The site on 50S ribosomal protein L29 from a Xanthomonadales bacterium mixes oily side chains with lysines and arginines, along helices and an adjoining loop. A binder has to cover nonpolar surface while accommodating the charged and polar groups around it. All structures and outcomes here are computed, and experiments might tell a different story.

The target sequence is MKNNVNDAIGRIKQRVNVLQERKEIQKKIRFLQRSMVQVSLGAHPDRPELYKSLRRSLEKARQQLLENKNNNVALRS

The starting binder, a 74-residue minibinder, is EDDLERVMKLLIRYLRRQIEESPERPPPGGGAYTRRIRRLIRFIRFALKVASSSGSSSVKSELAEALRLARRRA

Folding the sequences together gives this model.
């Protein structure tokens, strides 16, 4: 009895955490995409390196989103 | 390590350089200049919203200063 209630509470907390984390990752992705657009509009000696750093961070954030979605699938089983 | 904070600091340096290189007064007939400054202001406001959720006071302070400098040119 007690273990079933704690298990249910634990699953709810994990799902809430996964969804909150997803929202944060999605905000990061949107920021990085808009930052790359902003950098592409300007002329600056460091533009290639800044653009490269932004692209790497965007790819990392997209991987984090994929991992977050996979964690949600695992929680359903 | 906070990858977003590192990238925001690089971006802030880039933005401040663009603002500081901009004339403090629009040239006569400077509609394109004004549109560029307004676009930059909108982007900095967006970056501030992102920084507010991260809790980094250093990044927020630098973005606020960049906003102040850009508004002086608008």
């Amino acid at each position: 009895m007690k273990n079933n209630v704690n298990d249910a509470i634990g699953r709810i907390k994990q799902r809430v955490n996964v969804l909150q984390e997803r929202k944060e990752i999605q905000k990061k992705i949107r920021f990085l995409q808009r930052s790359m657009v902003q950098v592409s509009l300007g002329a600056h000696p460091d533009r290639p390196e800044l653009y490269k750093s932004l692209r790497r961070s965007l790819e990392k954030a997209r991987q984090q989103l994929l991992e977050n979605k996979n964690n949600n699938v695992a929680l359903r089983s | 390590e906070d990858d977003l904070e590192r990238v925001m600091k690089l971006l802030i340096r880039y933005l401040r350089r663009q603002i500081e290189e901009s004339p403090e007064r629009p040239p006569p007939g400077g509609g394109a200049y004004t549109r560029r400054i307004r676009r930059l202001i909108r982007f900095i406001r967006f970056a501030l919203k992102v920084a507010s959720s991260s809790g980094s006071s250093s990044v927020k302070s630098e973005l606020a200063e960049a906003l102040r400098l850009a508004r002086r040119r608008a």

The binder's first helix brings Leu4, Met8 and Leu11 against target Phe31, Val7 against Leu54, and Tyr14 against Val39 and Leu50. Its second helix adds Phe43, Phe46 and Val50 around target residues 30 to 38. Each trial is compared with the parent sequence, the best design up to that point.

Trial 1 makes D3E and V50G, and predicted affinity is lower. Binder position 3 trades a hydrogen bond to target Ser57 for a salt bridge with Lys60, while both Gly50 and Leu4 of the binder lose target Phe31. The new charge pair probably cannot repay the uncovering of that ring.

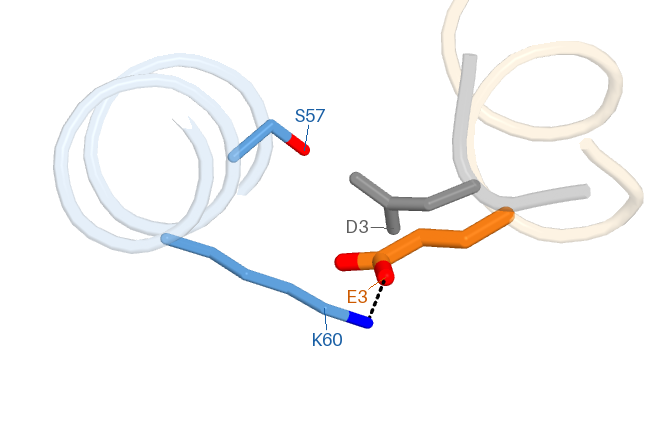
D3E near target Ser57 and Lys60, with the old side chain gray, the new one orange and target residues blue. Only one of the repeated predictions is pictured each time, with dashes for its possible hydrogen bonds; some don't hold up in repeat predictions, and the text doesn't count them.

Trial 2, R6D with L10V, gives a poorer predicted binder. Binder Val10 settles against target Leu50, but Asp6 gives up arginine's faint contact with target Ser53 and Ser57. Binder Asp3 also loses its hydrogen bond to Ser57, so this polar edge may be loosened.

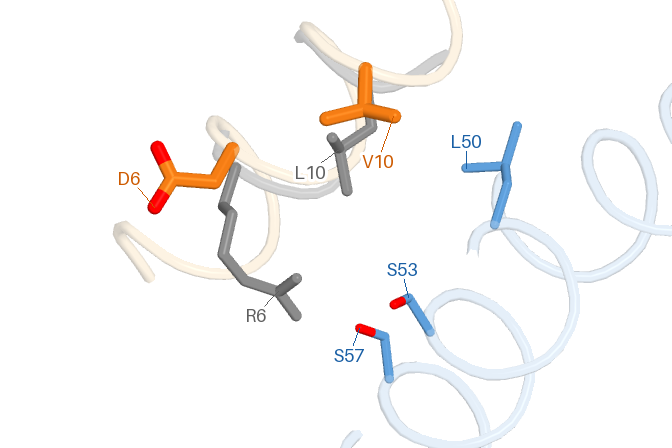
L10V and R6D beside target Leu50, Ser53 and Ser57.

In trial 3, L11E, Y14F and R17Q make the design far less likely to bind, by the model. No reliable bound arrangement emerges. Putting a carboxylate where binder Leu11 meets target Phe31 is a plausible cause, since burying charge is costly, but that mutation is not isolated.

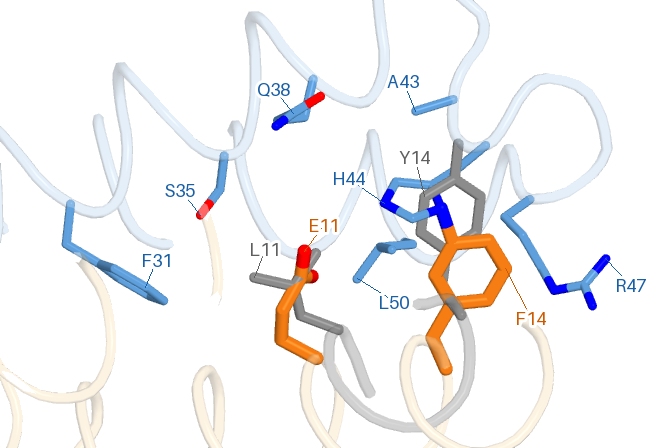
Y14F and L11E with target residues including Phe31, Ser35, His44 and Leu50.

Trial 4 combines Y14F, R17Y and S53A, which are predicted to be tolerated. Binder Phe14 cannot hydrogen-bond to the backbone of target Val39 as tyrosine does, but gains Gly42 and His44. Binder Tyr17 reaches target His44 and Pro45, while Ala53 makes no lasting contact. The tyrosine hydroxyl at 14 appears dispensable.

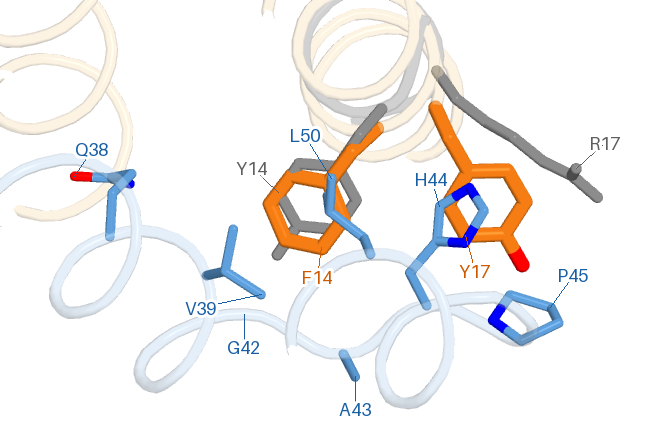
Y14F and R17Y near target Val39, Gly42, His44 and Pro45.

With L4F and Y14F in trial 5, predicted affinity is higher. Binder Phe4 retains target Lys28 and Phe31 and extends to Leu32, while Phe14 adds His44. Binder Phe43 and Ala47 also close onto target Phe31. Fuller nonpolar coverage may explain the gain, though the credit cannot be divided. Both mutations enter the parent sequence.

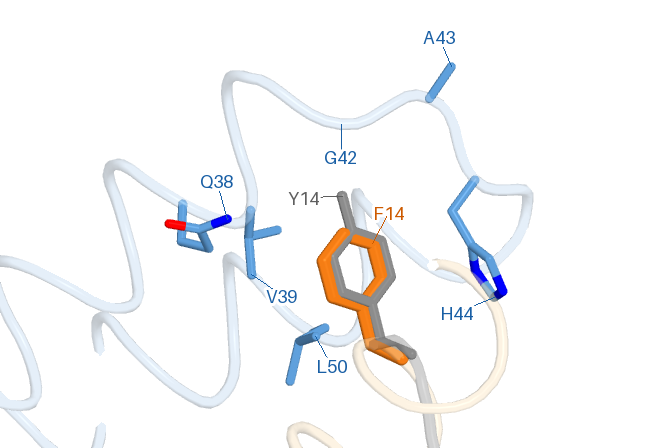
Y14F among target Val39, His44 and Leu50.

Trial 6 introduces G30P and F46D, a pair predicted to be damaging. Binder position 30, in a loop, stays clear of the target. Binder Asp46 forms a salt bridge with target Arg34 but abandons the phenylalanine's contact with Arg30 and Phe31, suggesting that a charge pair is a poor replacement for the ring.

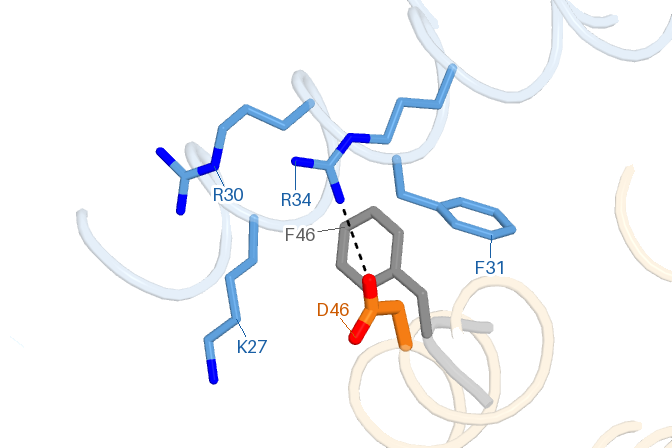
F46D facing target Lys27, Arg30, Phe31 and Arg34.

In trial 7, L10A and F46H leave predicted affinity about the same. Binder Ala10 only grazes target Leu50. Binder His46 still lies against target Phe31 and Arg34 and adds a hydrogen bond to the latter, so a polar ring seems able to serve here. The parent sequence stays.

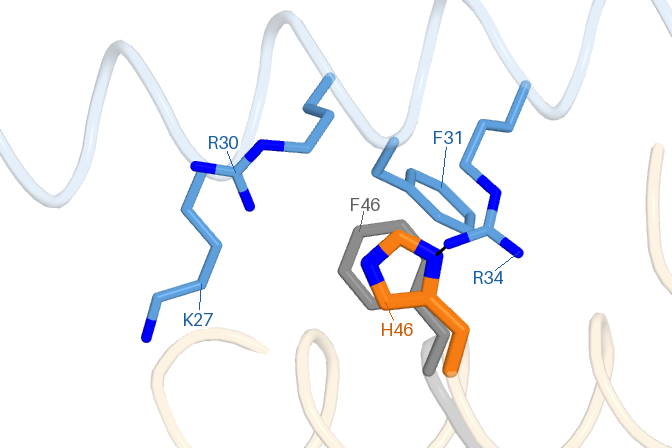
F46H alongside target Phe31 and Arg34.

Trial 8, L10K with F43L, yields a better predicted binder. Binder Lys10 remains marginal, and Leu43 meets the same target residues as phenylalanine: Phe31, Arg34, Ser35 and Gln38. Binder Gln18 and Leu40 newly engage target Gln38, perhaps because the smaller leucine lets the helices settle differently. Both mutations are carried forward.

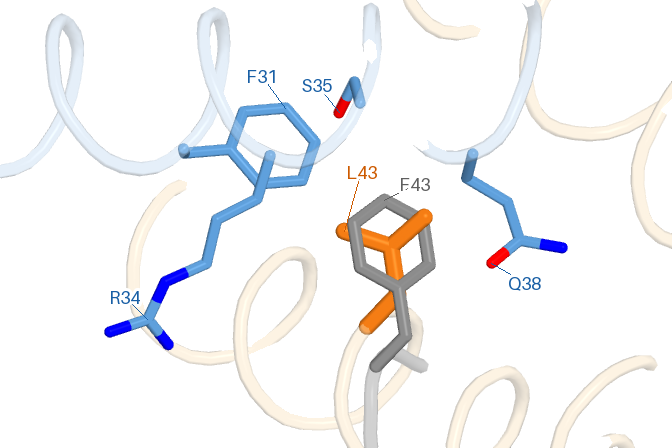
F43L against target Phe31, Arg34, Ser35 and Gln38.

For trial 9, L43F and F46D lower predicted affinity. Binder Asp46 again pairs with target Arg34, at the expense of Lys27, Arg30 and Phe31. Binder residues 18, 40 and 43 all lose target Gln38, so either mutation could contribute.

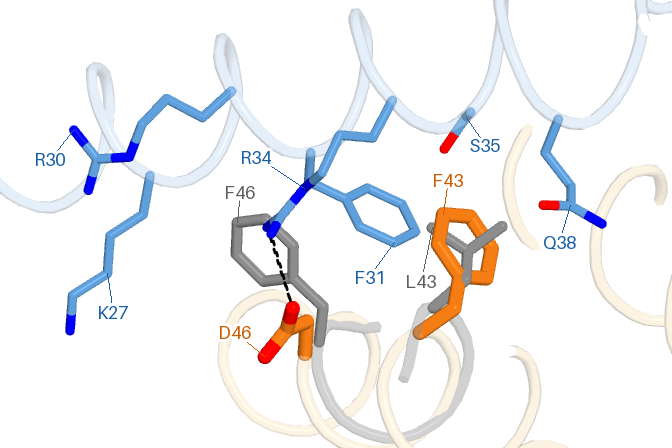
L43F and F46D with target Lys27, Phe31, Arg34 and Gln38.

Trial 10 brings Q18N, I37T and L43F, and the design is less likely to bind, by the model. The shorter binder Asn18 loses the hydrogen bond to target Gln38, and Thr37 stays outside the interface. Binder Phe43 keeps leucine's partners, but Leu40 leaves target Gln38 and Leu11 leaves Leu50, hinting at a looser fit.

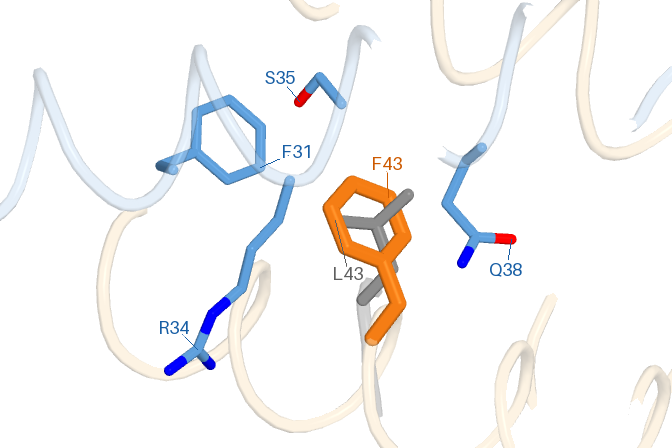
L43F beside target Phe31, Arg34, Ser35 and Gln38.

In trial 11, R13S, R17Y and Q18N are predicted to be advantageous. Binder Ser13 hydrogen-bonds to target His44, and Asn18 switches from Gln38 to the backbone of Ala43. Binder Tyr17 gives up a salt bridge with target Asp46 to lie along Ala43, His44 and Pro45, while Phe14 gains further loop contact. Tyr17 and Asn18 have each appeared without an overall gain, so the benefit may depend on the combination. All three join the parent sequence.

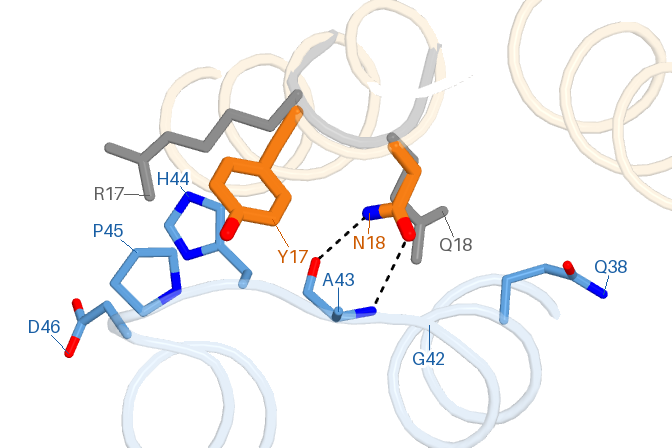
R17Y and Q18N at the target loop around Ala43, His44 and Pro45.

Trial 12 makes A47T, V50T and K60A, and predicted affinity is much lower. Both binder threonines touch target Phe31, but position 50 loses Lys27, and binder Leu43 loses Arg34. Binder position 60 contacts nothing either way. Hydroxyls beside the target's ring, and extra bulk at 47, may unseat the second helix.

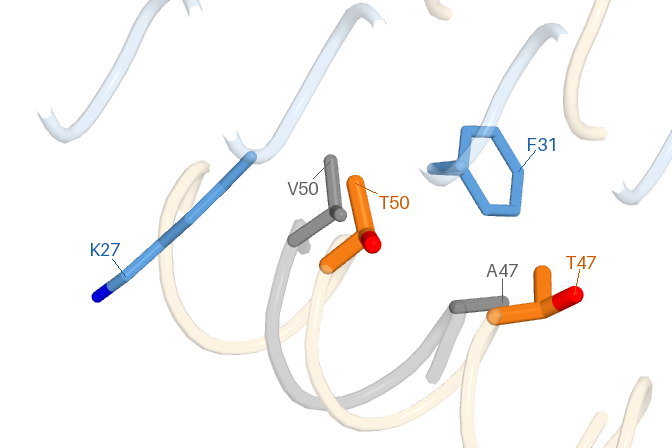
V50T and A47T next to target Lys27 and Phe31.

Trial 13, with K10G, F46S and A47V, gives a far poorer predicted binder. Binder Gly10 loses the hydrogen bond that lysine now makes to target Ser53, and Ser46 retains only target Phe31. Binder Val47 still meets that ring, but Leu43 comes away from it, consistent with crowding at 47.

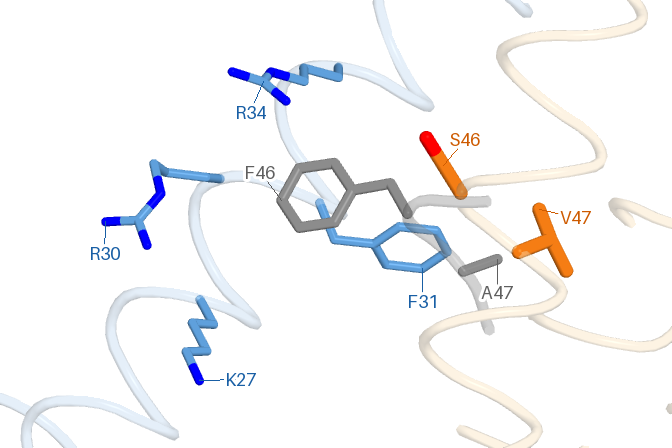
F46S and A47V near target Lys27, Arg30, Phe31 and Arg34.

The mutations of trial 14, F4T, R39Y and F46D, are predicted to be damaging. Binder Thr4 hydrogen-bonds to target Lys28, Asp46 pairs with Arg34, and Tyr39 merely brushes Gln38. Positions 4 and 46 both release target Phe31, which probably outweighs the new polar bonds.

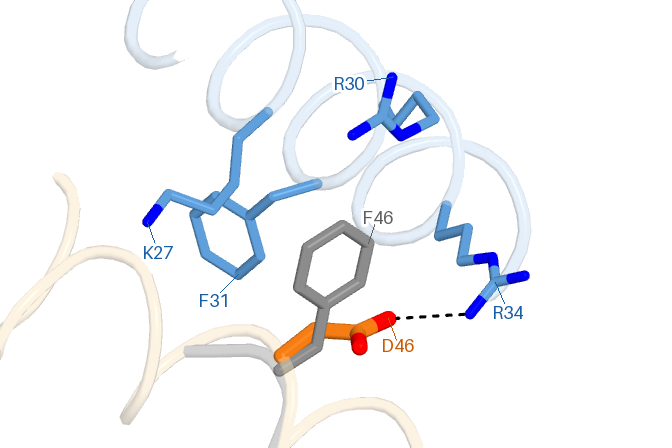
F46D with target Arg30, Phe31 and Arg34.

Predicted affinity is lower in trial 15, which makes L43F and V50T. Binder Phe43 keeps the same partners, but Thr50 and Phe46 lose target Lys27, and Ser13 loses its bond to His44. Every return to phenylalanine at 43 has fared worse, though always alongside other mutations.

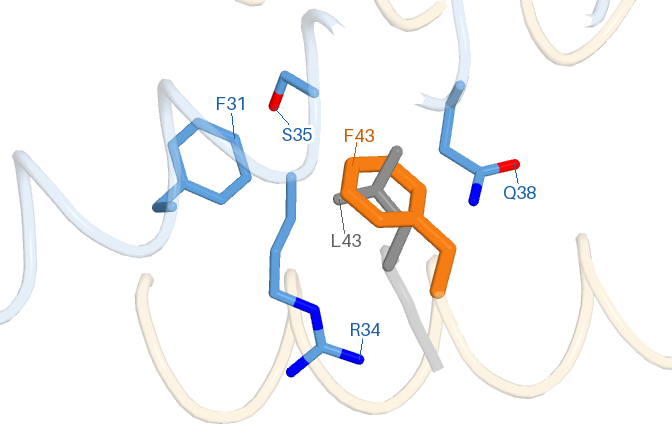
L43F amid target Phe31, Arg34, Ser35 and Gln38.

Trial 16 pairs F46D with A47T, making the design much less likely to bind, by the model. Binder Asp46 keeps target Phe31 and forms the Arg34 salt bridge, yet Leu43 loses Arg34 and Val50 loses Lys27. The drop exceeds those of other Asp46 designs, again suggesting that binder position 47 has little spare room.

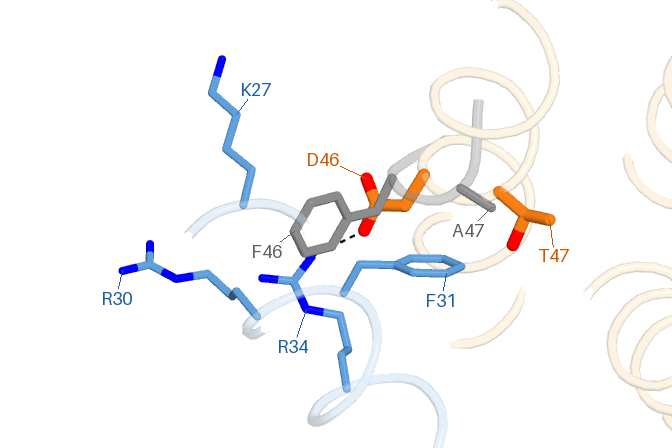
F46D and A47T by target Lys27, Phe31 and Arg34.

In trial 17, V7E and V50G produce a far poorer predicted binder, which the model cannot place with confidence. In the parent sequence, Val7 rests on target Ser53 and Leu54, and Val50 on Lys27 and Phe31. Charging one contact and removing the other plausibly weakens both helices' hold.

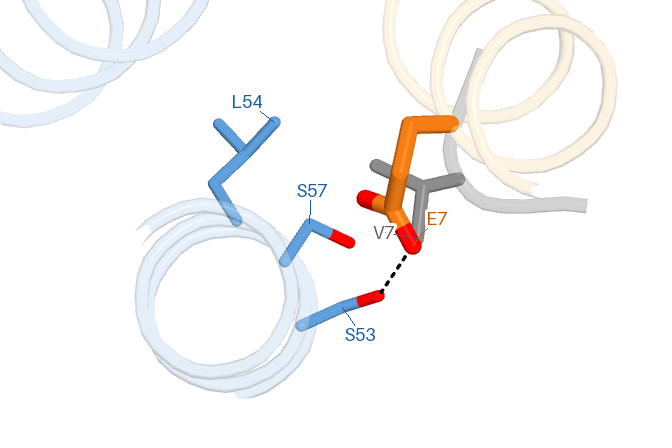
V7E near target Ser53, Leu54 and Ser57.

Trial 18 makes K10Q, L11H and F14M, and is predicted to be severely damaging. No dependable complex results, so the new contacts are unknown. Histidine adds polarity where binder Leu11 meets target Phe31, methionine replaces the ring spanning target Val39, His44 and Leu50, and the Lys10 bond to target Ser53 may also suffer.

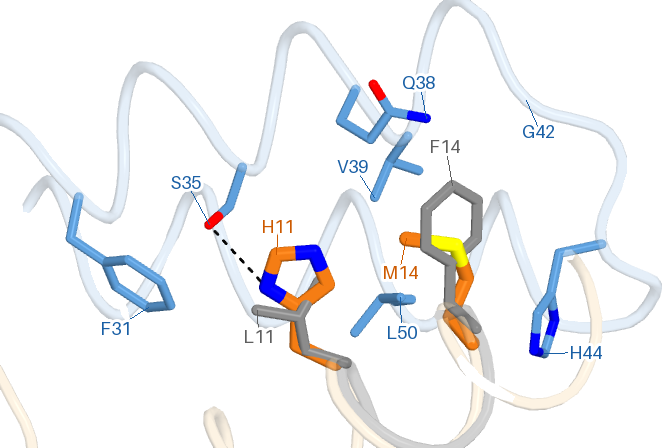
F14M and L11H with target Phe31, Val39, His44 and Leu50.

The best design overall comes from trial 11 and carries L4F, L10K, R13S, Y14F, R17Y, Q18N and F43L. It is a far better predicted binder than the start, with a confidently modelled interface.

Its sequence is EDDFERVMKKLISFLRYNIEESPERPPPGGGAYTRRIRRLIRLIRFALKVASSSGSSSVKSELAEALRLARRRA

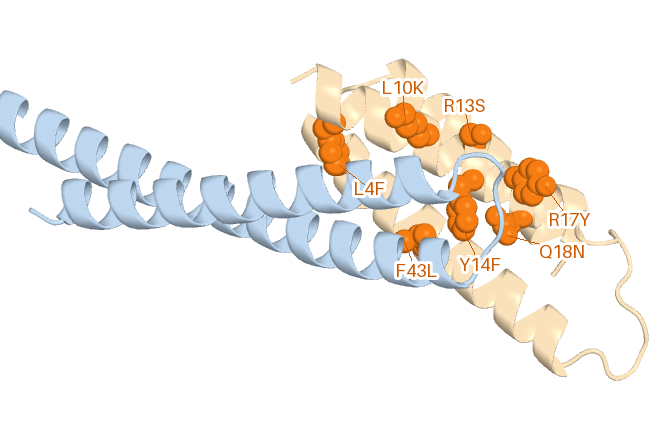
The final complex, with the target pale blue, the binder pale orange and side chains that differ from the start as orange spheres.

The predictions favor a nonpolar enclosure for target Phe31, built from binder Phe4, Met8, Leu11, Leu43, Phe46, Ala47 and Val50, with Val7 covering target Leu54. Position 43 seems to prefer leucine to phenylalanine, 46 needs a ring (histidine appears acceptable), and 47 is best left small. At the target's loop, they favor binder Phe14 and Tyr17, flanked by short hydrogen-bonding side chains at 13 and 18. Polar contacts suit the rim, as with binder Asp3 and Lys10.

Although these mutations were only tried in combination, the predictions argue against charge at binder positions 7 and 11, branched side chains at 47, and glycine or threonine at 50. They also discourage trading the ring at 46 for a salt bridge with target Arg34, however inviting that positive charge looks.